The target is a thioredoxin family protein from Butyrivibrio sp.

Target sequence: MENLSKEESLDALINDSVVMILQFGAVTCAPCKSIKQRIDLWSADHKNVKSRYIDIEEFPMIAEEHGIYSAPAILVFVEGRLTVRKAGYFSLDEVFMQIERYLGMLEE

Starting binder sequence: MDEFYRYLMSRKDLDEDEAYDLLFEYLRYWRENIKSKREALLVYLDMREKFGLDEDDPEGQRFLDGIEAR

Structure prediction before any mutation:
């Protein structure tokens, strides 16, 4: 899972991807490394899924624009549309199942 | 769909519950008129965002179930 670079346009990445997973994190976020690794492992089996890790302190304007004020948080975009928004306590397995559901509908 | 959204917003006589009911009545009717699963999903996602509906909204989940059943 790559970190968002300052040279990338997040809006372009979202709109150019079938599925985009954004993980918002922070240095003080204890579970963020584990979440990042789980997304990496799951994404390796899904060709149409891209992902970016976004440090809230490095990109505070992007976090604010998406209403993200703490870590961890997950946003999922499908064809540029926000489809999943999770923060605090959430199940990554439920997030992955929701993405697979949407991917199944898109293959028609 | 932009036309239907604008229509709903112009209906000043509708309260929030009435607009919600009309939205899903329209979506279900539209879904039944020969649309691909992809198109039905994307139209629903556009409307969910415009109306500020949660991803676990009961009628939204029922609508998605209807797409998958095709």
């Amino acid at each position: 899972m790559e970190n968002l670079s300052k040279e990338e346009s997040l809006d372009a990445l979202i709109n150019d991807s079938v599925v985009m997973i954004l993980q918002f994190g922070a240095v003080t976020c204890a579970p963020c490394k584990s979440i990042k690794q789980r997304i990496d492992l799951w994404s390796a089996d899904h060709k149409n899924v891209k992902s970016r890790y976004i440090d809230i302190e490095e990109f505070p304007m992007i976090a604010e624009e998406h209403g993200i004020y703490s870590a961890p948080a997950i946003l999922v975009f499908v064809e540029g549309r926000l489809t999943v928004r999770k923060a605090g306590y959430f199940s990554l397995d439920e997030v992955f199942m929701q993405i697979e559901r949407y991917l199944g509908m898109l293959e028609e | 769909m932009d036309e239907f959204y604008r229509y709903l917003m112009s209906r000043k006589d509708l309260d929030e519950d009435e607009a919600y009911d009309l939205l899903f009545e329209y979506l279900r009717y539209w879904r039944e008129n020969i649309k691909s699963k992809r198109e039905a999903l994307l139209v629903y996602l556009d409307m969910r965002e415009k109306f500020g509906l949660d991803e676990d909204d009961p009628e939204g989940q029922r609508f998605l179930d209807g797409i998958e059943a095709r």

All structures and effects on binding described here were computed, and none was measured.

The first step was E49I, in helix 3 of the binder, where the glutamate only grazed the target's L82. The mutation was predicted to be helpful, and the variant became the parent, the design on which further mutations were made. I49 rested against the target's R81. An arginine has a long hydrocarbon stem beneath its charged tip, and isoleucine probably gave that stem a suitable nonpolar partner.

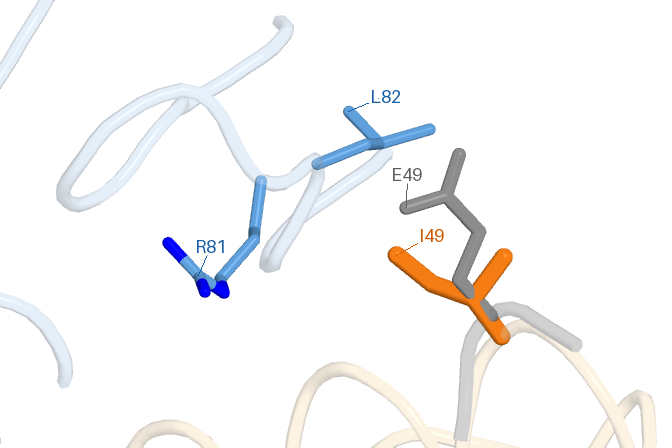
E49I beside target residues R81 and L82, with the old side chain in gray, the new one in orange and the target's residues in blue. The close-ups each come from a single predicted structure, whose polar contacts are dashed; the text goes by what most predictions agree on, which may be fewer bonds.

Next came I67L, in helix 4, where the isoleucine lay against the target's M105. This was predicted to be neutral, so the parent stayed as it was. Leucine also touched M105, although the binder's K37 lost its packing against the target's E108. The two isomers seemed to serve the flexible methionine about equally well.

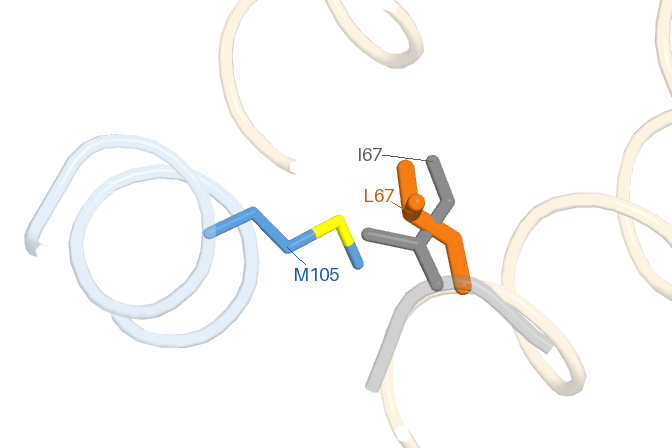
I67L and the target's M105.

In the same helix, L64W replaced a leucine that sat against the target's R101 and M105. The variant ranked far lower than the parent. Tryptophan kept both neighbors and also reached the target's Y102, so the contacts alone did not explain the drop. Its large, rigid ring may have been hard to accommodate against the target's helix.

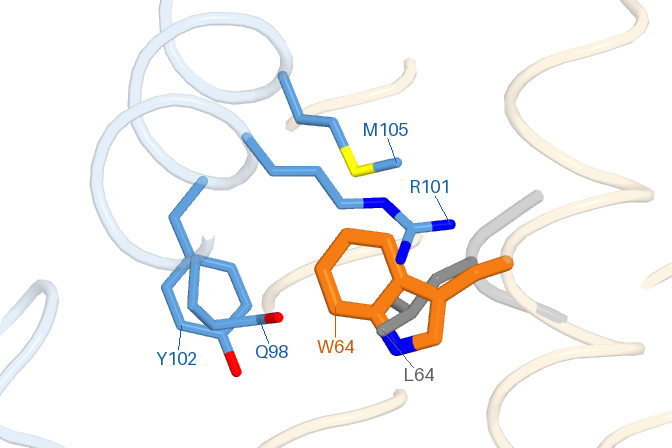
L64W among target residues Q98, R101, Y102 and M105.

R48F changed a helix 3 arginine that leaned on the target's T83 and formed a hydrogen bond with its backbone. The predicted effect was strongly negative. Phenylalanine still touched T83 but could not make the hydrogen bond, which was the likely cost. Elsewhere, the binder's I49 shifted from the target's R81 to L82, and the binder's D56 gained a salt bridge with the target's K86, without rescuing the design.

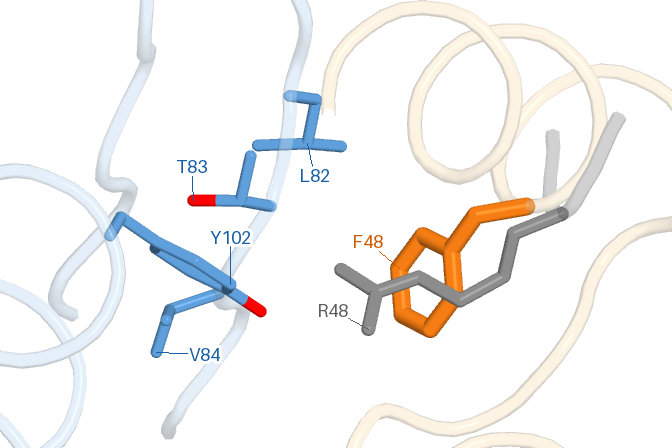
R48F with the target's L82, T83, V84 and Y102.

The following step, L45Y, concerned a helix 3 leucine nestled among V78, R81 and T83 on the target's strands. It was predicted to be very harmful. The variant could not be placed on the target with confidence, so there were no reliable new contacts to interpret. One possibility is that the tyrosine hydroxyl was poorly suited to a spot lined largely by carbon atoms.

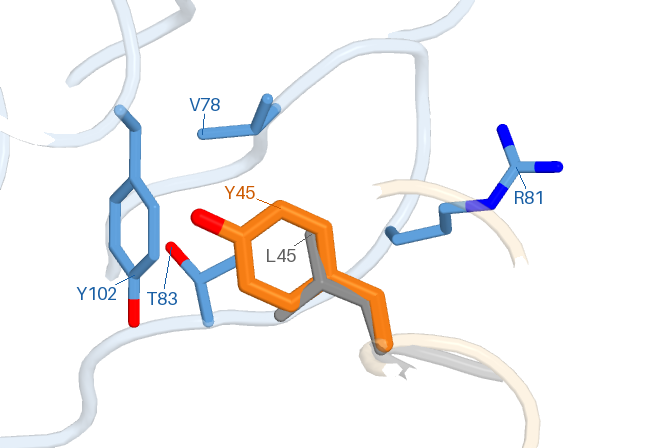
L45Y laid onto the parent's pose, near target residues V78, R81, T83 and Y102.

R48Y put a tyrosine in place of the binder arginine that held the target's T83 through packing and a bond to its backbone. This design ranked lower than the parent. Y48 made only glancing contact with T83, and its hydroxyl did not take over the hydrogen bond. Together with R48F, this suggested that the target's strand was better served by a long, flexible hydrogen bond donor than by a ring.

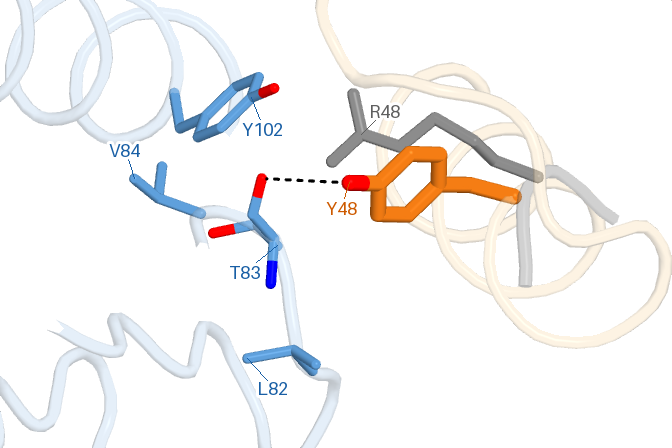
R48Y alongside L82, T83, V84 and Y102 of the target.

With L45K, the binder leucine touching the target's V78, R81 and T83 became a lysine. The mutation was predicted to be highly deleterious, and no trustworthy arrangement of the complex emerged. A plausible reason is that lysine brought a positive charge into a nonpolar contact, close to the already positive R81.

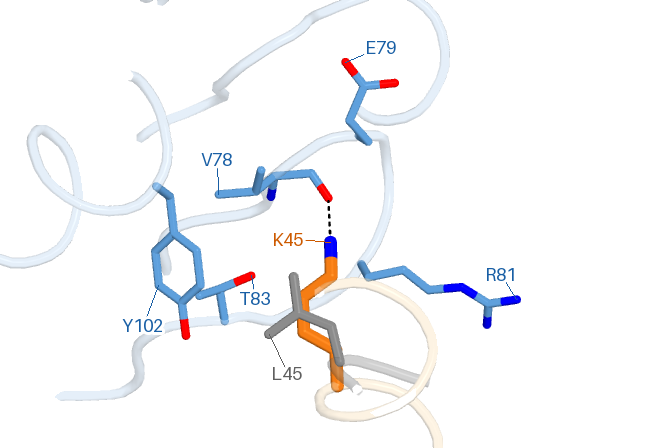
L45K with target residues V78, E79, R81, T83 and Y102.

D46E lengthened a helix 3 aspartate that formed a salt bridge with the target's R81. The predicted effect was negative. Glutamate made the same salt bridge, leaving no obvious cause among the contacts. The shorter aspartate may have held its charge at a better distance, with less side chain freedom to give up on pairing.

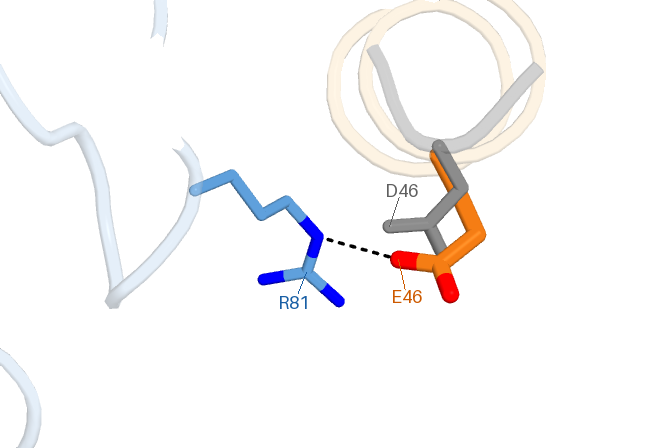
D46E next to the target's R81.

One turn back along helix 3, L42S exchanged a leucine that lay across the target's E79 and R81. The result ranked far below the parent. Serine formed a hydrogen bond with R81, but the packing against both residues was gone. Although these target residues are charged, their stems apparently needed the cover of a nonpolar side chain, and a small polar one was a poor substitute.

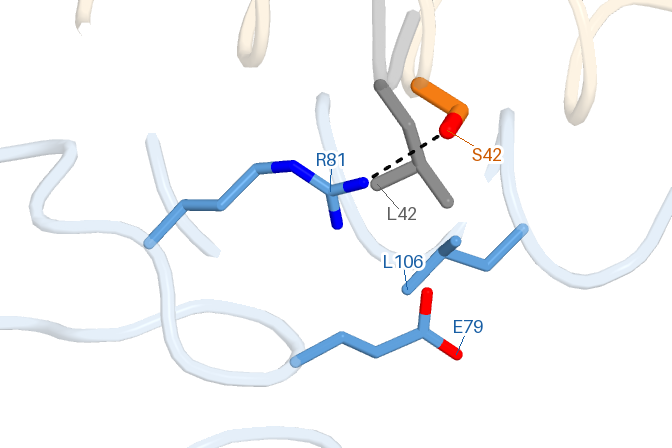
L42S near E79, R81 and L106 of the target.

L64D introduced an aspartate where the helix 4 leucine met the target's R101 and M105. It was predicted to be severely harmful. The binder's placement became uncertain, so any explanation is tentative. Aspartate could in principle pair with R101, but it would remove the nonpolar surface facing M105 and might leave a charge partly buried.

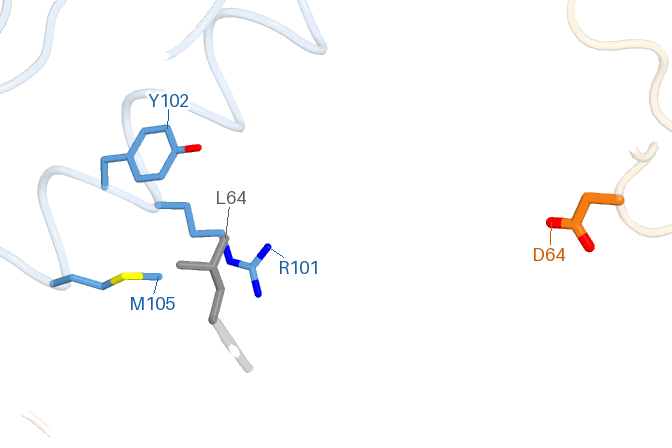
L64D superimposed on the parent's pose, with target residues R101, Y102 and M105.

The next mutation, D46N, swapped the binder aspartate paired with the target's R81 for its uncharged counterpart. This was predicted to be deleterious. Asparagine made a hydrogen bond with R81 in place of the salt bridge, and the binder's I67 lost touch with the target's M105. Read with D46E, the result suggested that both the charge and the length of aspartate mattered.

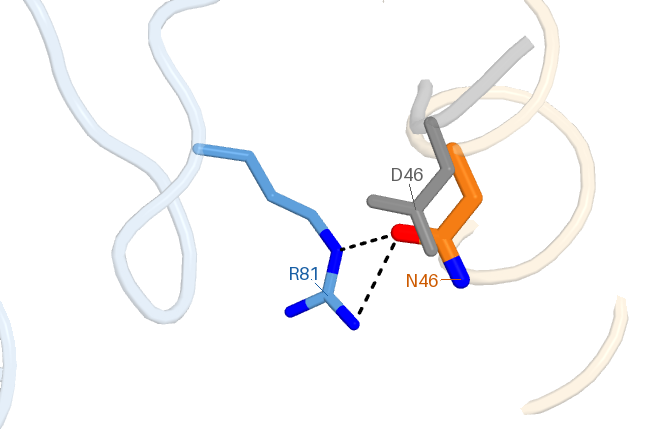
D46N and target residue R81.

L42Y placed an aromatic ring at the helix 3 site where leucine covered the target's E79 and R81. The variant ranked much lower. Tyrosine kept those contacts, hydrogen bonded to E79 and reached the target's L106, whose backbone also gained a hydrogen bond from the binder's R38. However, the binder's L45 and I67 came away from the target's V78 and M105, respectively. The larger residue may have made its own contacts at the expense of the fit elsewhere.

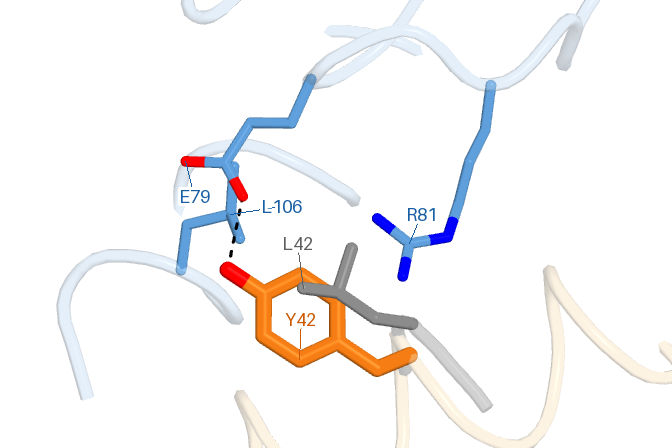
L42Y amid the target's E79, R81 and L106.

L41M altered a helix 3 leucine that fitted against Y102, M105 and L106 on the target's helix. Its predicted effect was negative. Methionine touched the same residues, but the binder's L45 no longer met the target's V78. The compact, branched shape of leucine probably seated helix 3 better than a longer, more flexible chain did.

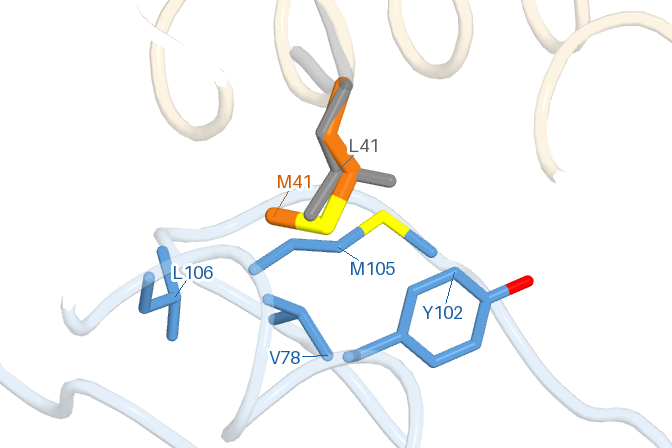
L41M with target residues V78, Y102, M105 and L106.

At the same position, L41Y substituted tyrosine for the leucine facing the target's Y102, M105 and L106. This was predicted to be strongly deleterious. The modelling gave no dependable binding pose. Given that even methionine had fallen short, this hydrophobic patch was perhaps too closely matched to leucine to accept a bulky ring with a polar tip.

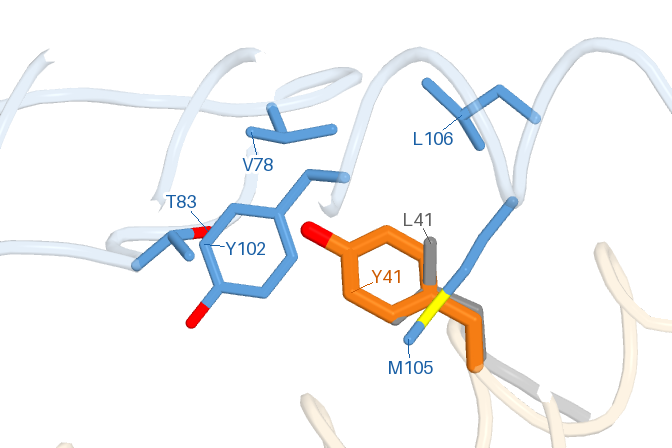
L41Y among V78, T83, Y102, M105 and L106 of the target.

I67V shortened the helix 4 isoleucine in contact with the target's M105. The mutation was predicted to be harmless but offered no gain, and it was not kept. Valine still reached M105, and the binder's R48 picked up a hydrogen bond to the backbone of the target's L82. With isoleucine, leucine and valine ranking alike, this position appeared tolerant of different aliphatic shapes.

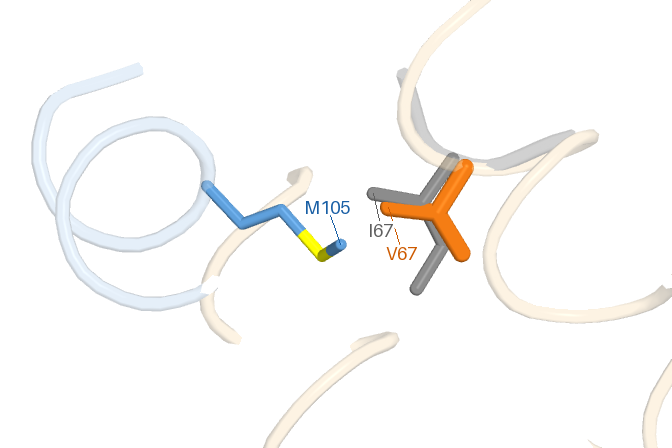
I67V beside the target's M105.

Q61D replaced a helix 4 glutamine that was hydrogen bonded to the target's R101. It was predicted to be highly beneficial, and the new parent carried both E49I and Q61D. Aspartate formed a salt bridge with R101, and another appeared between the binder's D56 and the target's K86. The gain likely came from giving R101 a charged partner instead of a neutral one, alongside the binder's acidic D65 and E68.

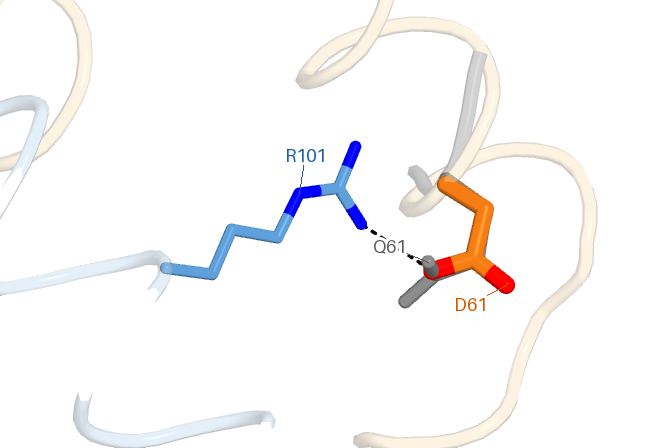
Q61D and R101 of the target.

Y5H, in helix 1 of the binder, changed a tyrosine that had no lasting contact with the target. The variant ranked about level with the parent, which was retained. Histidine made no consistent contact either, so the position presumably lay too far from the interface for this exchange to matter.

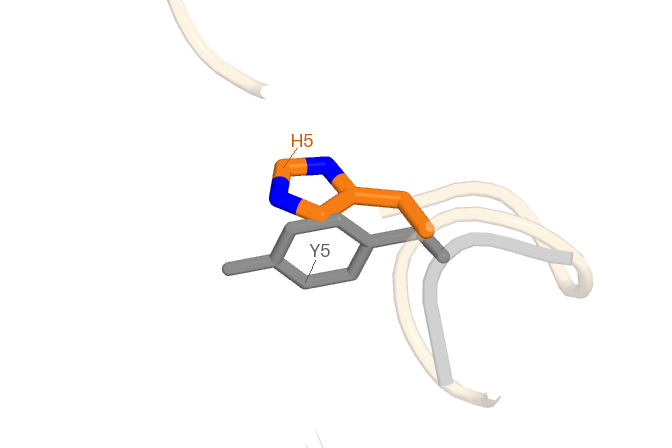
Y5H, with no target residue near enough to be drawn.

D61V then exchanged the binder's recently added aspartate, the salt bridge partner of the target's R101, for a nonpolar residue. This step was predicted to be harmful, and D61 stayed. Valine scarcely brushed R101. The loss of the charge pair was the probable cause, in agreement with the earlier comparison of glutamine and aspartate.

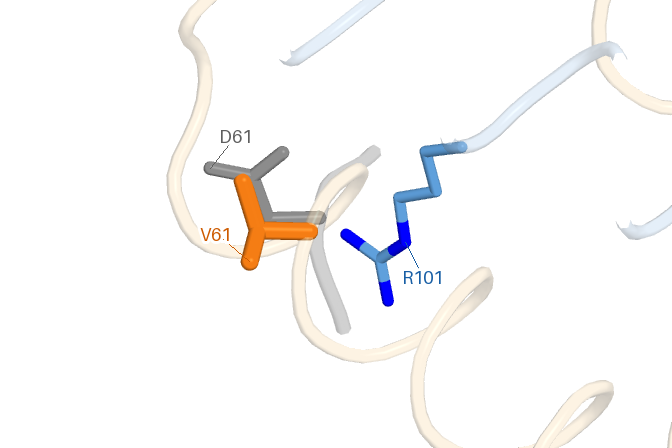
D61V near target residue R101.

L45F put phenylalanine in place of the helix 3 leucine that rested on the target's V78, R81 and T83. The design ranked higher and became the parent. F45 kept those contacts and extended to the target's Y102, although the salt bridge between the binder's D56 and the target's K86 was lost. The ring probably filled the space between the target's strands and helix more fully. This pointed to the hydroxyl rather than size as the trouble with L45Y, though that mutation had been made on an earlier parent.

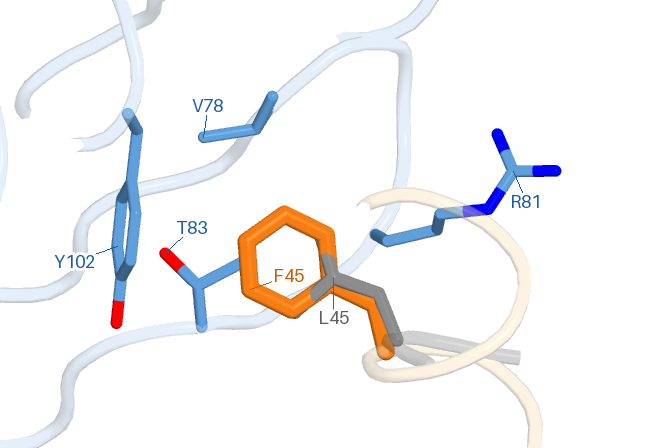
L45F with the target's V78, R81, T83 and Y102.

The best design overall combined E49I, Q61D and L45F. It ranked far higher than the starting binder, and its interface was predicted with confidence.

Final binder sequence: MDEFYRYLMSRKDLDEDEAYDLLFEYLRYWRENIKSKREALLVYFDMRIKFGLDEDDPEGDRFLDGIEAR

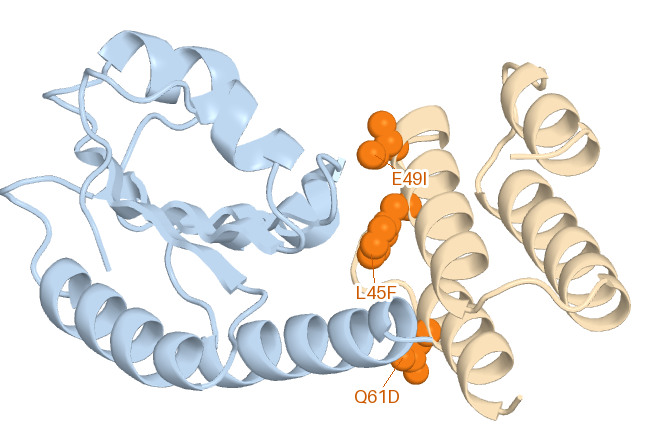
The whole final complex, with the target in pale blue, the binder in pale orange and the side chains that differ from the start as orange spheres.

For this target, the predictions favored a closely fitted nonpolar center on binder helices 3 and 4. Leucine was preferred at binder position 41, against the target's Y102, M105 and L106, and at 64, against its R101 and M105. Facing the target's strands, the binder did best with leucine at 42, phenylalanine at 45 and isoleucine at 49, all of them touching the target's R81. Binder position 67 was more forgiving, accepting isoleucine, leucine or valine beside the target's M105.

Around that center, the predictions favored complementary charges and well placed hydrogen bonds: aspartate at binder position 46 for the target's R81, aspartate at 61 for its R101, and arginine at 48 for the backbone of its T83. In the final model, the binder's K37, R38 and E55 also formed salt bridges with the target's E108, E79 and K86, respectively, as did the binder's D65 and E68 with R101. Those binder residues were never mutated, so their importance remained untested.

The predictions argued against charged residues at binder positions 45 and 64, serine at 42, tyrosine at 41, 42 or 45, tryptophan at 64, and aromatic rings at 48. They also disfavored removing the negative charge at 46 or 61, and even conservative exchanges such as L41M and D46E. Reaching more of the target was not enough in itself: the favored side chains were those that appeared to match both the shape and the polarity of the surface in front of them.